Researcher: The target, a TraR/DksA family transcriptional regulator, presents a largely helical surface where greasy side chains lie among charged and polar ones. A nanobody has to cover the former while leaving the latter water or suitable partners.

The target sequence is MKPEELQKFRELLLKEKRRIWKSLMRIKKVEQKIGDSWQEPKDLEDWAQVSFDEFFKLQVANHELQIVREIDEALKRIEQGKYGLCERCGNLIERERLKLLPWTRLCSKCARLIGG

The starting nanobody is QVQLQESGGGLVEAGGSLRLSCLGSGLISSFLIVGWFRQAPGKEREFVASIFGRGGGTNYADSVKGRFTISRDNAKNTVYLQMSSLKPEDTAVYYCAGFLRSLRTVWGQGTQVTVSS

The two are predicted to dock like this:
């Protein structure tokens, strides 16, 4: 991948991280509280007793936090010269897939095989 | 602005299949997450499945895992719940819910699913 393309994807990743971070801050008061109180439910039936807004807030927050972690790992792959290579098959990840999911580790074929 | 409308409910024999649809009147892509819940008579509304607006991640209640599949078609502005291997205990009113960026949940009116033995 050319250096100018890597810079464009770095900027896209940073833009997405900032956008997601703003979303997380709106959802919660303190970013660490998601892991403390909402990761220890007994089962999904216990979650039915929580207000539906709080239930969805937890699910969105956990999902967005995972994406932030994947963005940080993708930024590391750019620094290591590994960005844009499928971690399962070694082929180049499709450019259109990277534009939509710039943090992805897998090409569309391999992602389909593992359900991701 | 955004309203949700469920469809596809009905009567089906145990072991059968049914596909529910949740259509948005506005942009369904404006939801952070869309989910399905169900409520049997005399019971509290319970979570069934959800799908995120970005990345396509899904979650399922243990009771439906492996039998139900949630999916999204942004071109049709619709979220689907494909139900397979249906059991009488799946009988309930099924509700679609969407969680907006405003942190407000909007609900559909519900669709009845009845599974006969």
């Amino acid at each position: 991948m050319k250096p100018e393309e890597l810079q464009k994807f770095r900027e896209l990743l940073l833009k997405e991280k900032r956008r997601i971070w703003k979303s997380l801050m709106r959802i919660k008061k303190v970013e660490q509280k998601i892991g403390d109180s909402w990761q220890e439910p007994k089962d999904l039936e216990d979650w039915a007793q929580v207000s539906f807004d709080e239930f969805f807030k937890l699910q969105v927050a956990n999902h967005e936090l995972q994406i932030v972690r994947e963005i940080d790992e993708a930024l590391k792959r750019i620094e290591q010269g590994k960005y844009g290579l499928c971690e399962r098959c070694g082929n180049l990840i499709e450019r259109e897939r990277l534009k939509l999911l710039p943090w992805t580790r897998l090409c569309s074929k391999c992602a389909r095989l593992i359900g991701g | 602005q955004v309203q949700l409308q469920e469809s596809g409910g009905g009567l089906v024999e145990a072991g059968g299949s049914l596909r529910l649809s949740c259509l948005g009147s506005g942009l369904i892509s404006s939801f952070l997450i869309v989910g399905w819940f169900r409520q049997a008579p005399g019971k509290e509304r319970e979570f069934v499945a959800s799908i995120f607006g970005r990345g396509g991640g899904t979650n399922y209640a243990d009771s439906v895992k492996g039998r139900f599949t949630i999916s999204r078609d942004n071109a049709k502005n619709t979220v689907y719940l494909q139900m397979s291997s249906l059991k009488p205990e799946d009988t309930a009113v099924y509700y679609c819910a969407g969680f907006l960026r405003s942190l407000r949940t909007v609900w559909g009116q519900g669709t009845q699913v009845t599974v006969s033995s």

Modeller: All structures and binding outcomes here are computed, and none is measured. Numbering is sequential along each chain, not an antibody scheme.

Researcher: Binder Gly55, in CDR2, just grazes target Leu101. What does G55T do?

Modeller: Predicted affinity is higher, so this becomes the baseline. Thr55 hydrogen-bonds to target His63 and packs against it and Leu101, which probably outweighs binder Arg54 losing its backbone bond to His63 and binder Ile33 leaving target Val60.

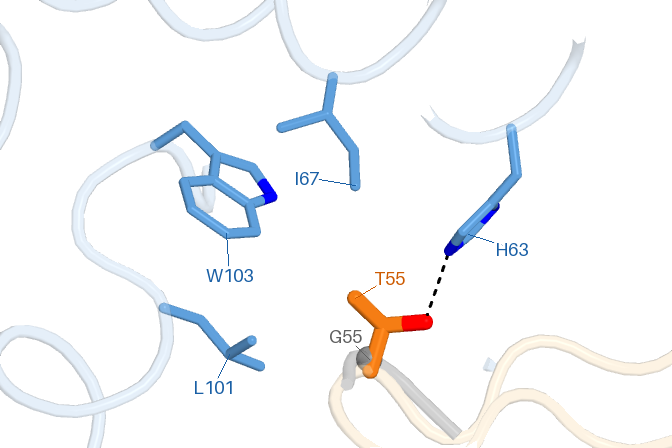
G55T beside target His63, Ile67, Leu101 and Trp103, with the old side chain gray, the new one orange and target residues blue. Dashes in these pictures mark polar contacts in a single prediction; the text goes by what most predictions agree on, which may be fewer bonds.

Researcher: Nearby, binder Gly57 has no stable contact. What about G57A?

Modeller: Predicted affinity is about the same, and the baseline stays. The added methyl only brushes target His63.

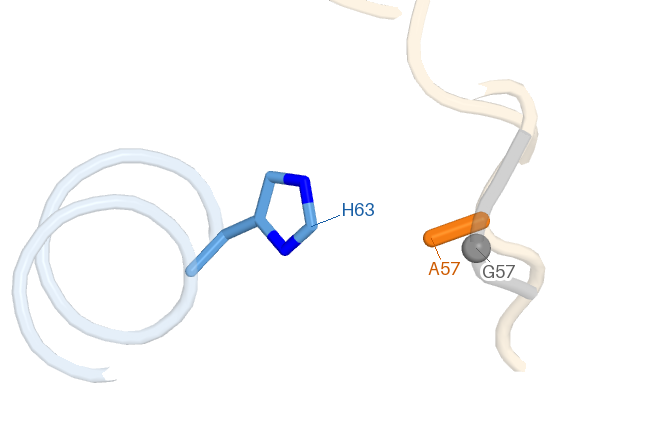
G57A with target His63.

Researcher: Take G53I+G57A+S102T. Neither binder glycine holds the target, and Ser102 in CDR3 grazes target Arg26.

Modeller: This design has higher predicted affinity, and all three swaps carry forward. Ala57 brushes target His63, while Ile53 and Thr102 make no lasting contact, so contacts don't explain the gain or show which swap matters.

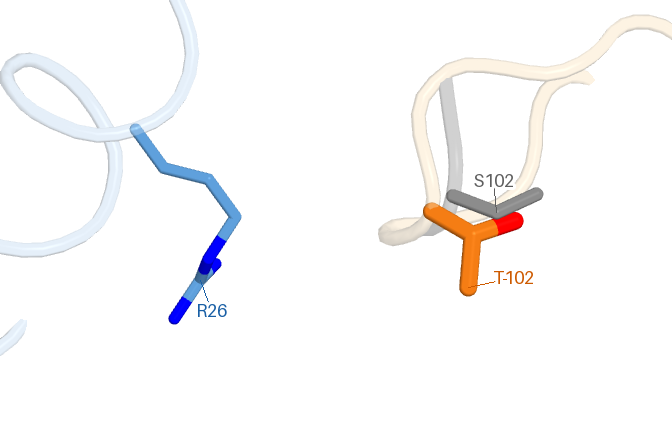
S102T with target Arg26.

Researcher: And F52W+R54N+L103K? Binder Phe52 packs against target Gln59, Val60 and His63. Binder Arg54 pairs with target Glu16, bonds to the Leu100 backbone and rests on Trp103. Binder Leu103 covers target Arg26, Ile27, Val30 and Lys57.

Modeller: Predicted affinity is far lower, with no reliable pose. Crowding, a lost salt bridge or a lysine facing positive residues could each contribute.

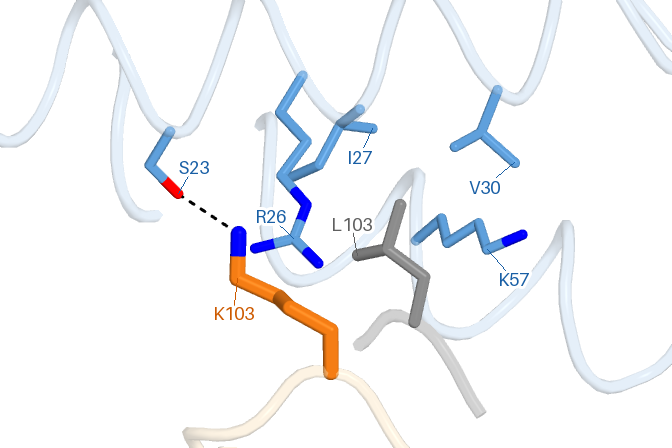
L103K with target Ser23, Arg26, Ile27, Val30 and Lys57.

Researcher: S30D+F52H+R104Q changes that same phenylalanine, plus binder Ser30, which has no steady partner, and Arg104, which grazes target Asp53.

Modeller: The result is much lower predicted affinity and an uncertain placement. Histidine may be too polar against target Val60, but the other swaps also make the binder more negative.

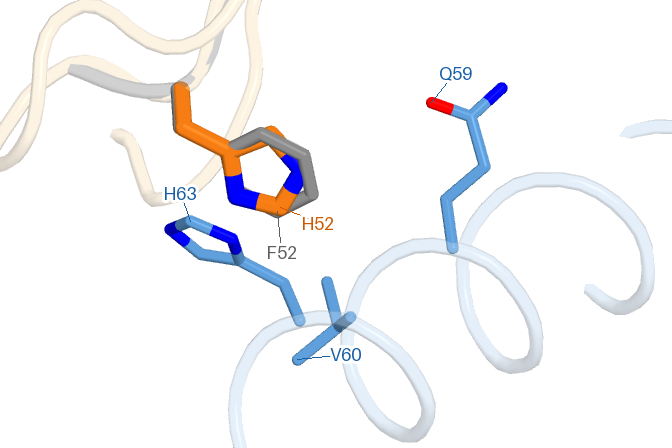
F52H overlaid on the baseline pose, with target Gln59, Val60 and His63.

Researcher: In CDR1, binder Leu32 packs against target Val60. How does L32K fare?

Modeller: It gives higher predicted affinity and is the new baseline. Lys32 keeps Val60, hydrogen-bonds to target Ser23 and forms a salt bridge with target Glu64, although binder Leu103 leaves target Lys57. Lysine likely fits because its hydrocarbon stem packs while its charged tip reaches polar partners.

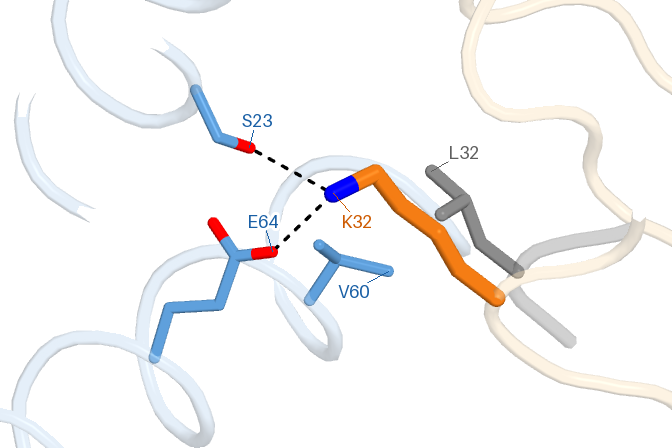
L32K with target Ser23, Val60 and Glu64.

Researcher: Binder Asn59, in CDR2, hydrogen-bonds to target Gln59. What happens with N59T?

Modeller: Predicted affinity is essentially unchanged, so Asn59 stays. Threonine makes only faint contact with Gln59, suggesting that the bond contributes little.

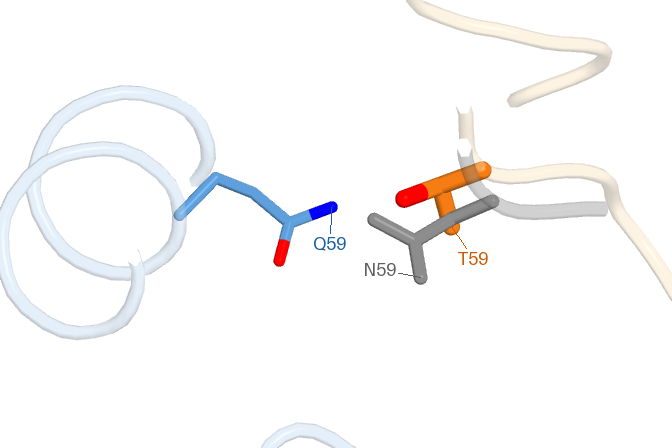
N59T with target Gln59.

Researcher: F52Y adds a hydroxyl to the binder ring lying against target Gln59, Val60 and His63.

Modeller: That leaves predicted affinity lower. Tyr52 keeps only His63, perhaps because accommodating the hydroxyl moves the ring off the other two.

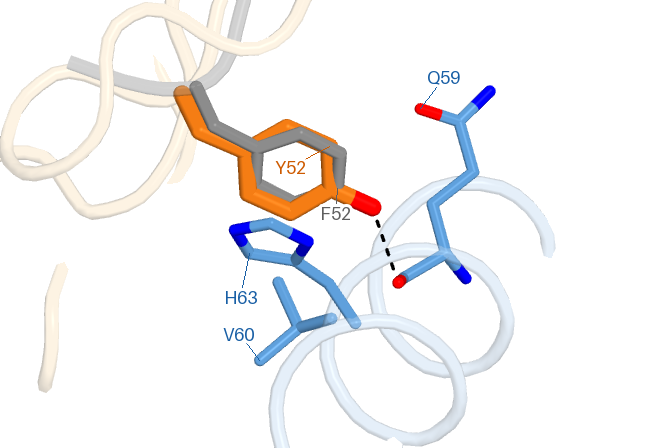
F52Y with target Gln59, Val60 and His63.

Researcher: What of K32L+F52L+T55G? It replaces that ring, the lysine contacting target Ser23, Val60 and Glu64, and the threonine bonded to target His63.

Modeller: Far lower predicted affinity follows, without a trustworthy pose. Two helpful swaps are undone, and leucine may cover less than the ring did, though its share is unknown.

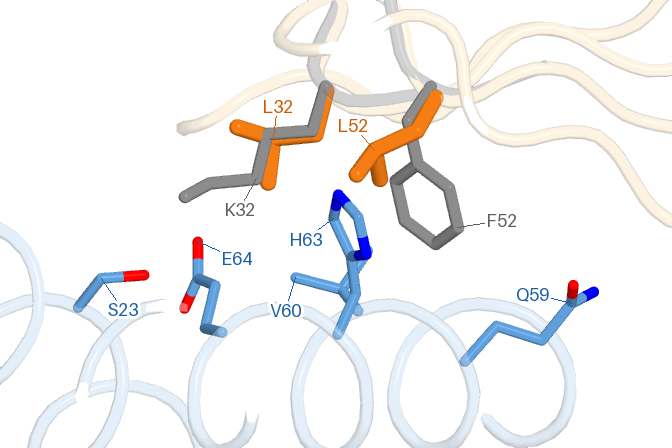
K32L+F52L overlaid on the baseline pose, with target Ser23, Gln59, Val60, His63 and Glu64.

Researcher: Consider G35W+S50Y+N59D. Binder Gly35 lightly touches target Phe56, while binder Ser50 and Asn59 both hydrogen-bond to target Gln59.

Modeller: Predicted affinity is much lower, and no convincing complex emerges. Two large rings may not fit where such small residues sat, and the new charge could also matter.

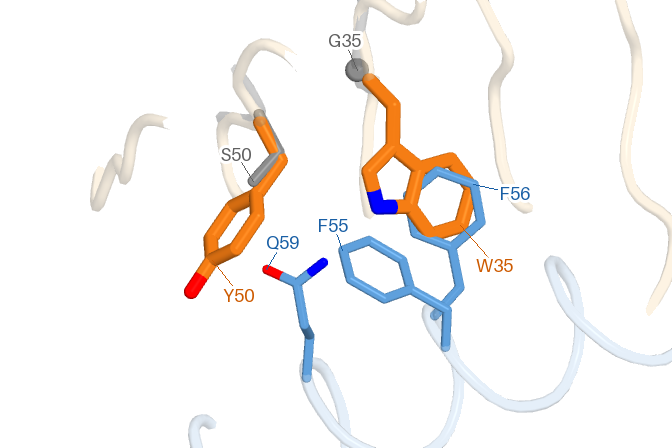
S50Y+G35W overlaid on the baseline pose, with target Phe55, Phe56 and Gln59.

Researcher: Does N59H, replacing the asparagine bonded to target Gln59, change anything?

Modeller: Predicted affinity hardly moves, and the baseline holds. Binder His59 packs against target Leu44 instead, apparently an even trade.

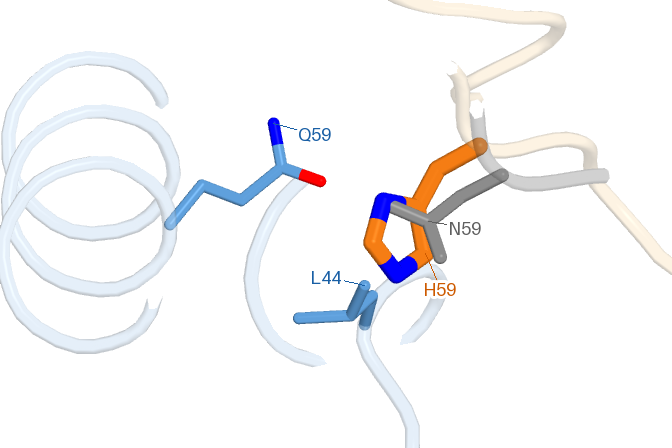
N59H with target Leu44 and Gln59.

Researcher: Binder Phe99, in CDR3, lies against target Phe56, Lys57 and Val60. What does F99G give?

Modeller: Lower predicted affinity. Glycine retains only a trace of contact with Phe56, so the ring's cover of this greasy patch probably matters.

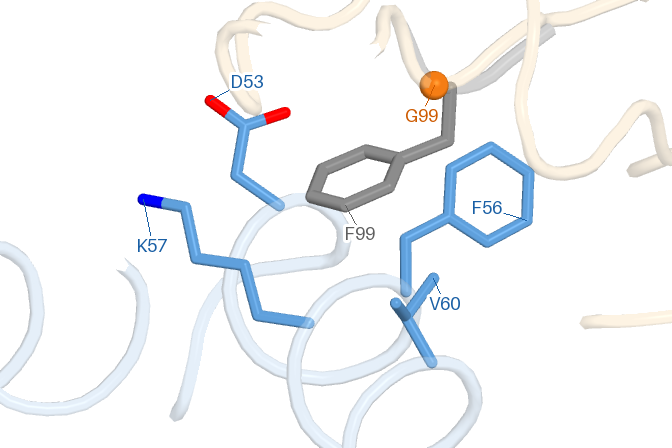
F99G with target Asp53, Phe56, Lys57 and Val60.

Researcher: Next is R54I+T102Q+T105Y. Binder Arg54 holds target Glu16, Leu100 and Trp103, and binder Thr102 grazes target Arg26. Binder Thr105 bonds to target Asp53 through backbone and side chain, and packs against Phe56.

Modeller: Here predicted affinity is far lower. Ile54 merely brushes target Leu101, Gln102 has no steady partner, and Tyr105 keeps Phe56 but bonds only to Asp53's backbone. Binder Arg101 also nears the like-charged target Arg19, and binder Leu103 leaves target Val30. The lost polar contacts are plausible causes, though no swap is isolated.

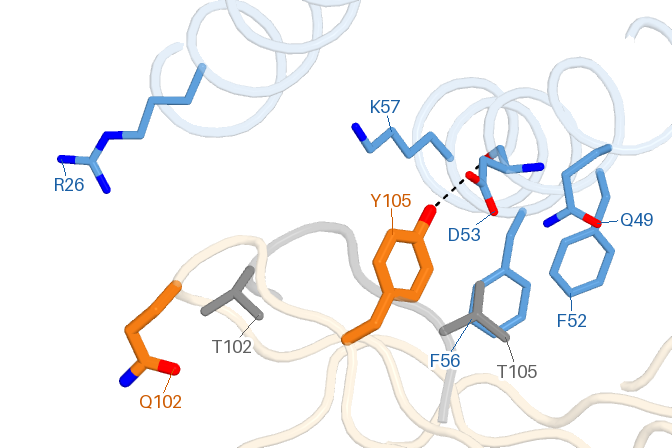
T105Y+T102Q with target Arg26, Gln49, Phe52, Asp53, Phe56 and Lys57.

Researcher: How about F52M+L103N+R104K? In the binder, Phe52 covers target Gln59, Val60 and His63, Leu103 covers target Arg26, Ile27 and Val30, and Arg104 grazes target Asp53.

Modeller: Together they make predicted affinity much lower. Met52 keeps all three partners, but Asn103 hardly reaches its own, Lys104 has none, and binder Lys32 loses its salt bridge. Asparagine may be too polar for that patch, although the swaps can't be separated.

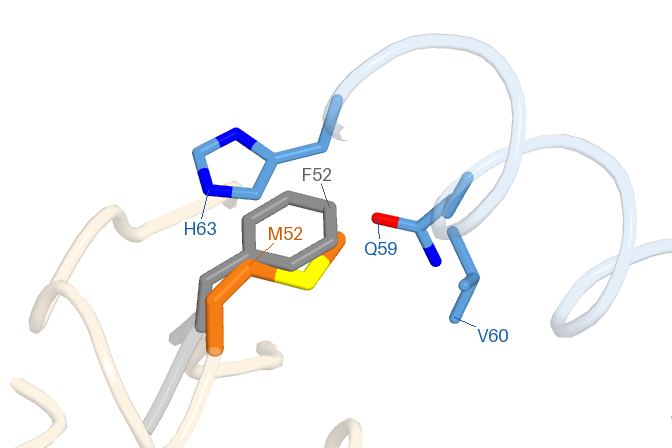
F52M with target Gln59, Val60 and His63.

Researcher: Binder Thr55 bonds to and packs against target His63. What comes of T55L?

Modeller: With leucine, predicted affinity is lower. It packs against target Leu101 and Trp103 but gives up His63, and binder Arg54 loses its bond to target Leu100. The added packing seemingly cannot repay two hydrogen bonds.

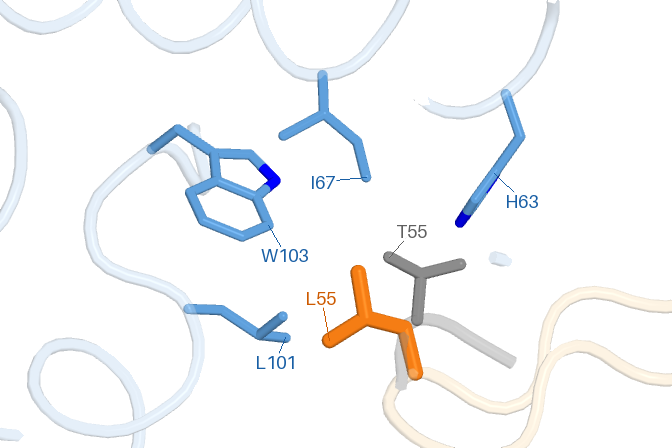
T55L with target His63, Ile67, Leu101 and Trp103.

Researcher: N59R puts arginine in place of the asparagine bonded to target Gln59.

Modeller: Predicted affinity is far lower, and the pose becomes unreliable. Since threonine and histidine are tolerated, arginine's length or charge is a likelier cause than losing asparagine's bond.

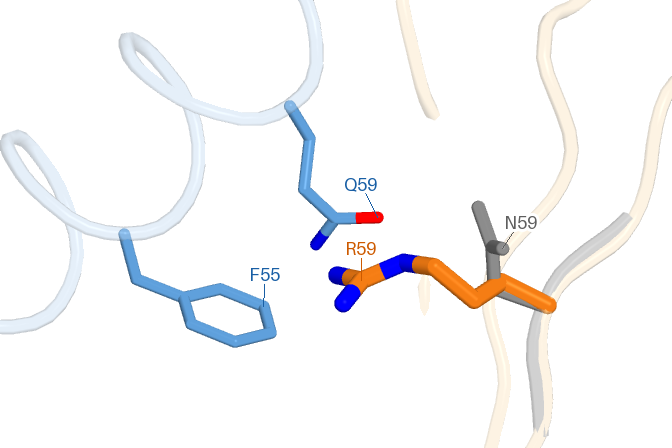
N59R overlaid on the baseline pose, with target Phe55 and Gln59.

Researcher: And G35I+A97W+R101Q? Binder Gly35 grazes target Phe56, binder Ala97 packs against it, and binder Arg101 brushes target Arg26.

Modeller: This combination has much lower predicted affinity. Ile35 and Trp97 both press on Phe56, and Gln101 still brushes Arg26, but the pose shifts. Binder Phe37 and Phe47 leave target Phe55, and binder Thr105 leaves Phe56. The added bulk may wedge the surfaces apart.

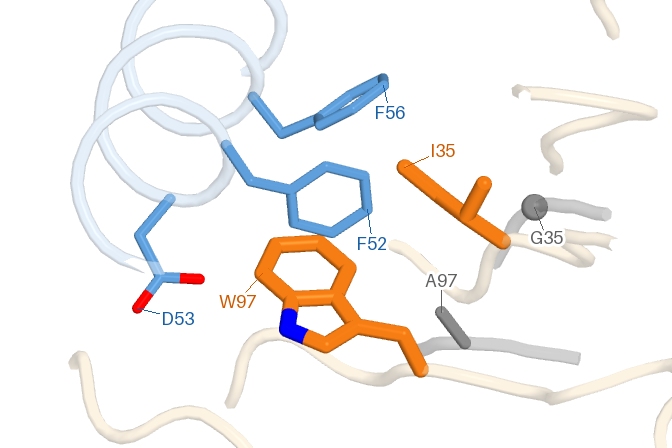
A97W+G35I with target Phe52, Asp53 and Phe56.

Researcher: What about T55Y, replacing the threonine that holds target His63?

Modeller: Predicted affinity comes out lower. Tyr55 bonds to target Glu16 and packs against Ile67, Leu101 and Trp103, yet loses His63. Binder Arg54 moves against target Arg19 and loses its Leu100 bond. As with leucine, a larger side chain appears to disturb the loop's hydrogen bonds.

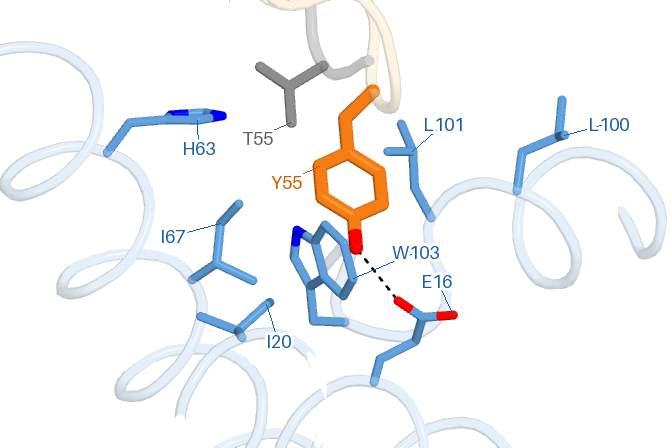
T55Y with target Glu16, Ile20, His63, Ile67, Leu100, Leu101 and Trp103.

Researcher: Which design is best overall?

Modeller: The baseline carrying L32K+G53I+G55T+G57A+S102T, with far higher predicted affinity than the start and a confidently modelled interface.

Its sequence is QVQLQESGGGLVEAGGSLRLSCLGSGLISSFKIVGWFRQAPGKEREFVASIFIRTGATNYADSVKGRFTISRDNAKNTVYLQMSSLKPEDTAVYYCAGFLRTLRTVWGQGTQVTVSS

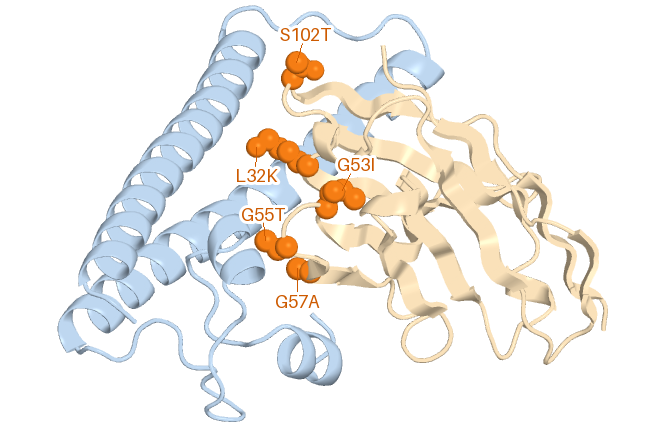
The final complex, with the target pale blue, the binder pale orange and side chains that differ from the start as orange spheres.

Researcher: So what does this target want from a binder?

Modeller: The predictions favor close hydrophobic packing edged by well-placed polar groups. Binder framework residues Phe37, Arg45, Phe47 and Trp107 cover the target's Phe52, Phe55 and Phe56 patch. Binder Ile33, Phe52 and Phe99 surround target Val60, and single swaps support keeping both phenylalanines. Around this core, the binder does best with lysine at 32 for target Ser23 and Glu64, and a small hydroxyl-bearing threonine at 55 for target His63.

Combined swaps suggest, less firmly, keeping binder Arg54 for target Glu16, Leu103 for target Ile27 and Val30, and Thr105 for target Asp53, and avoiding bulk at binder positions 35, 50 and 97. Binder position 59 accepts asparagine, threonine or histidine, but the predictions disfavor arginine there, tyrosine at 52, and leucine or tyrosine at 55.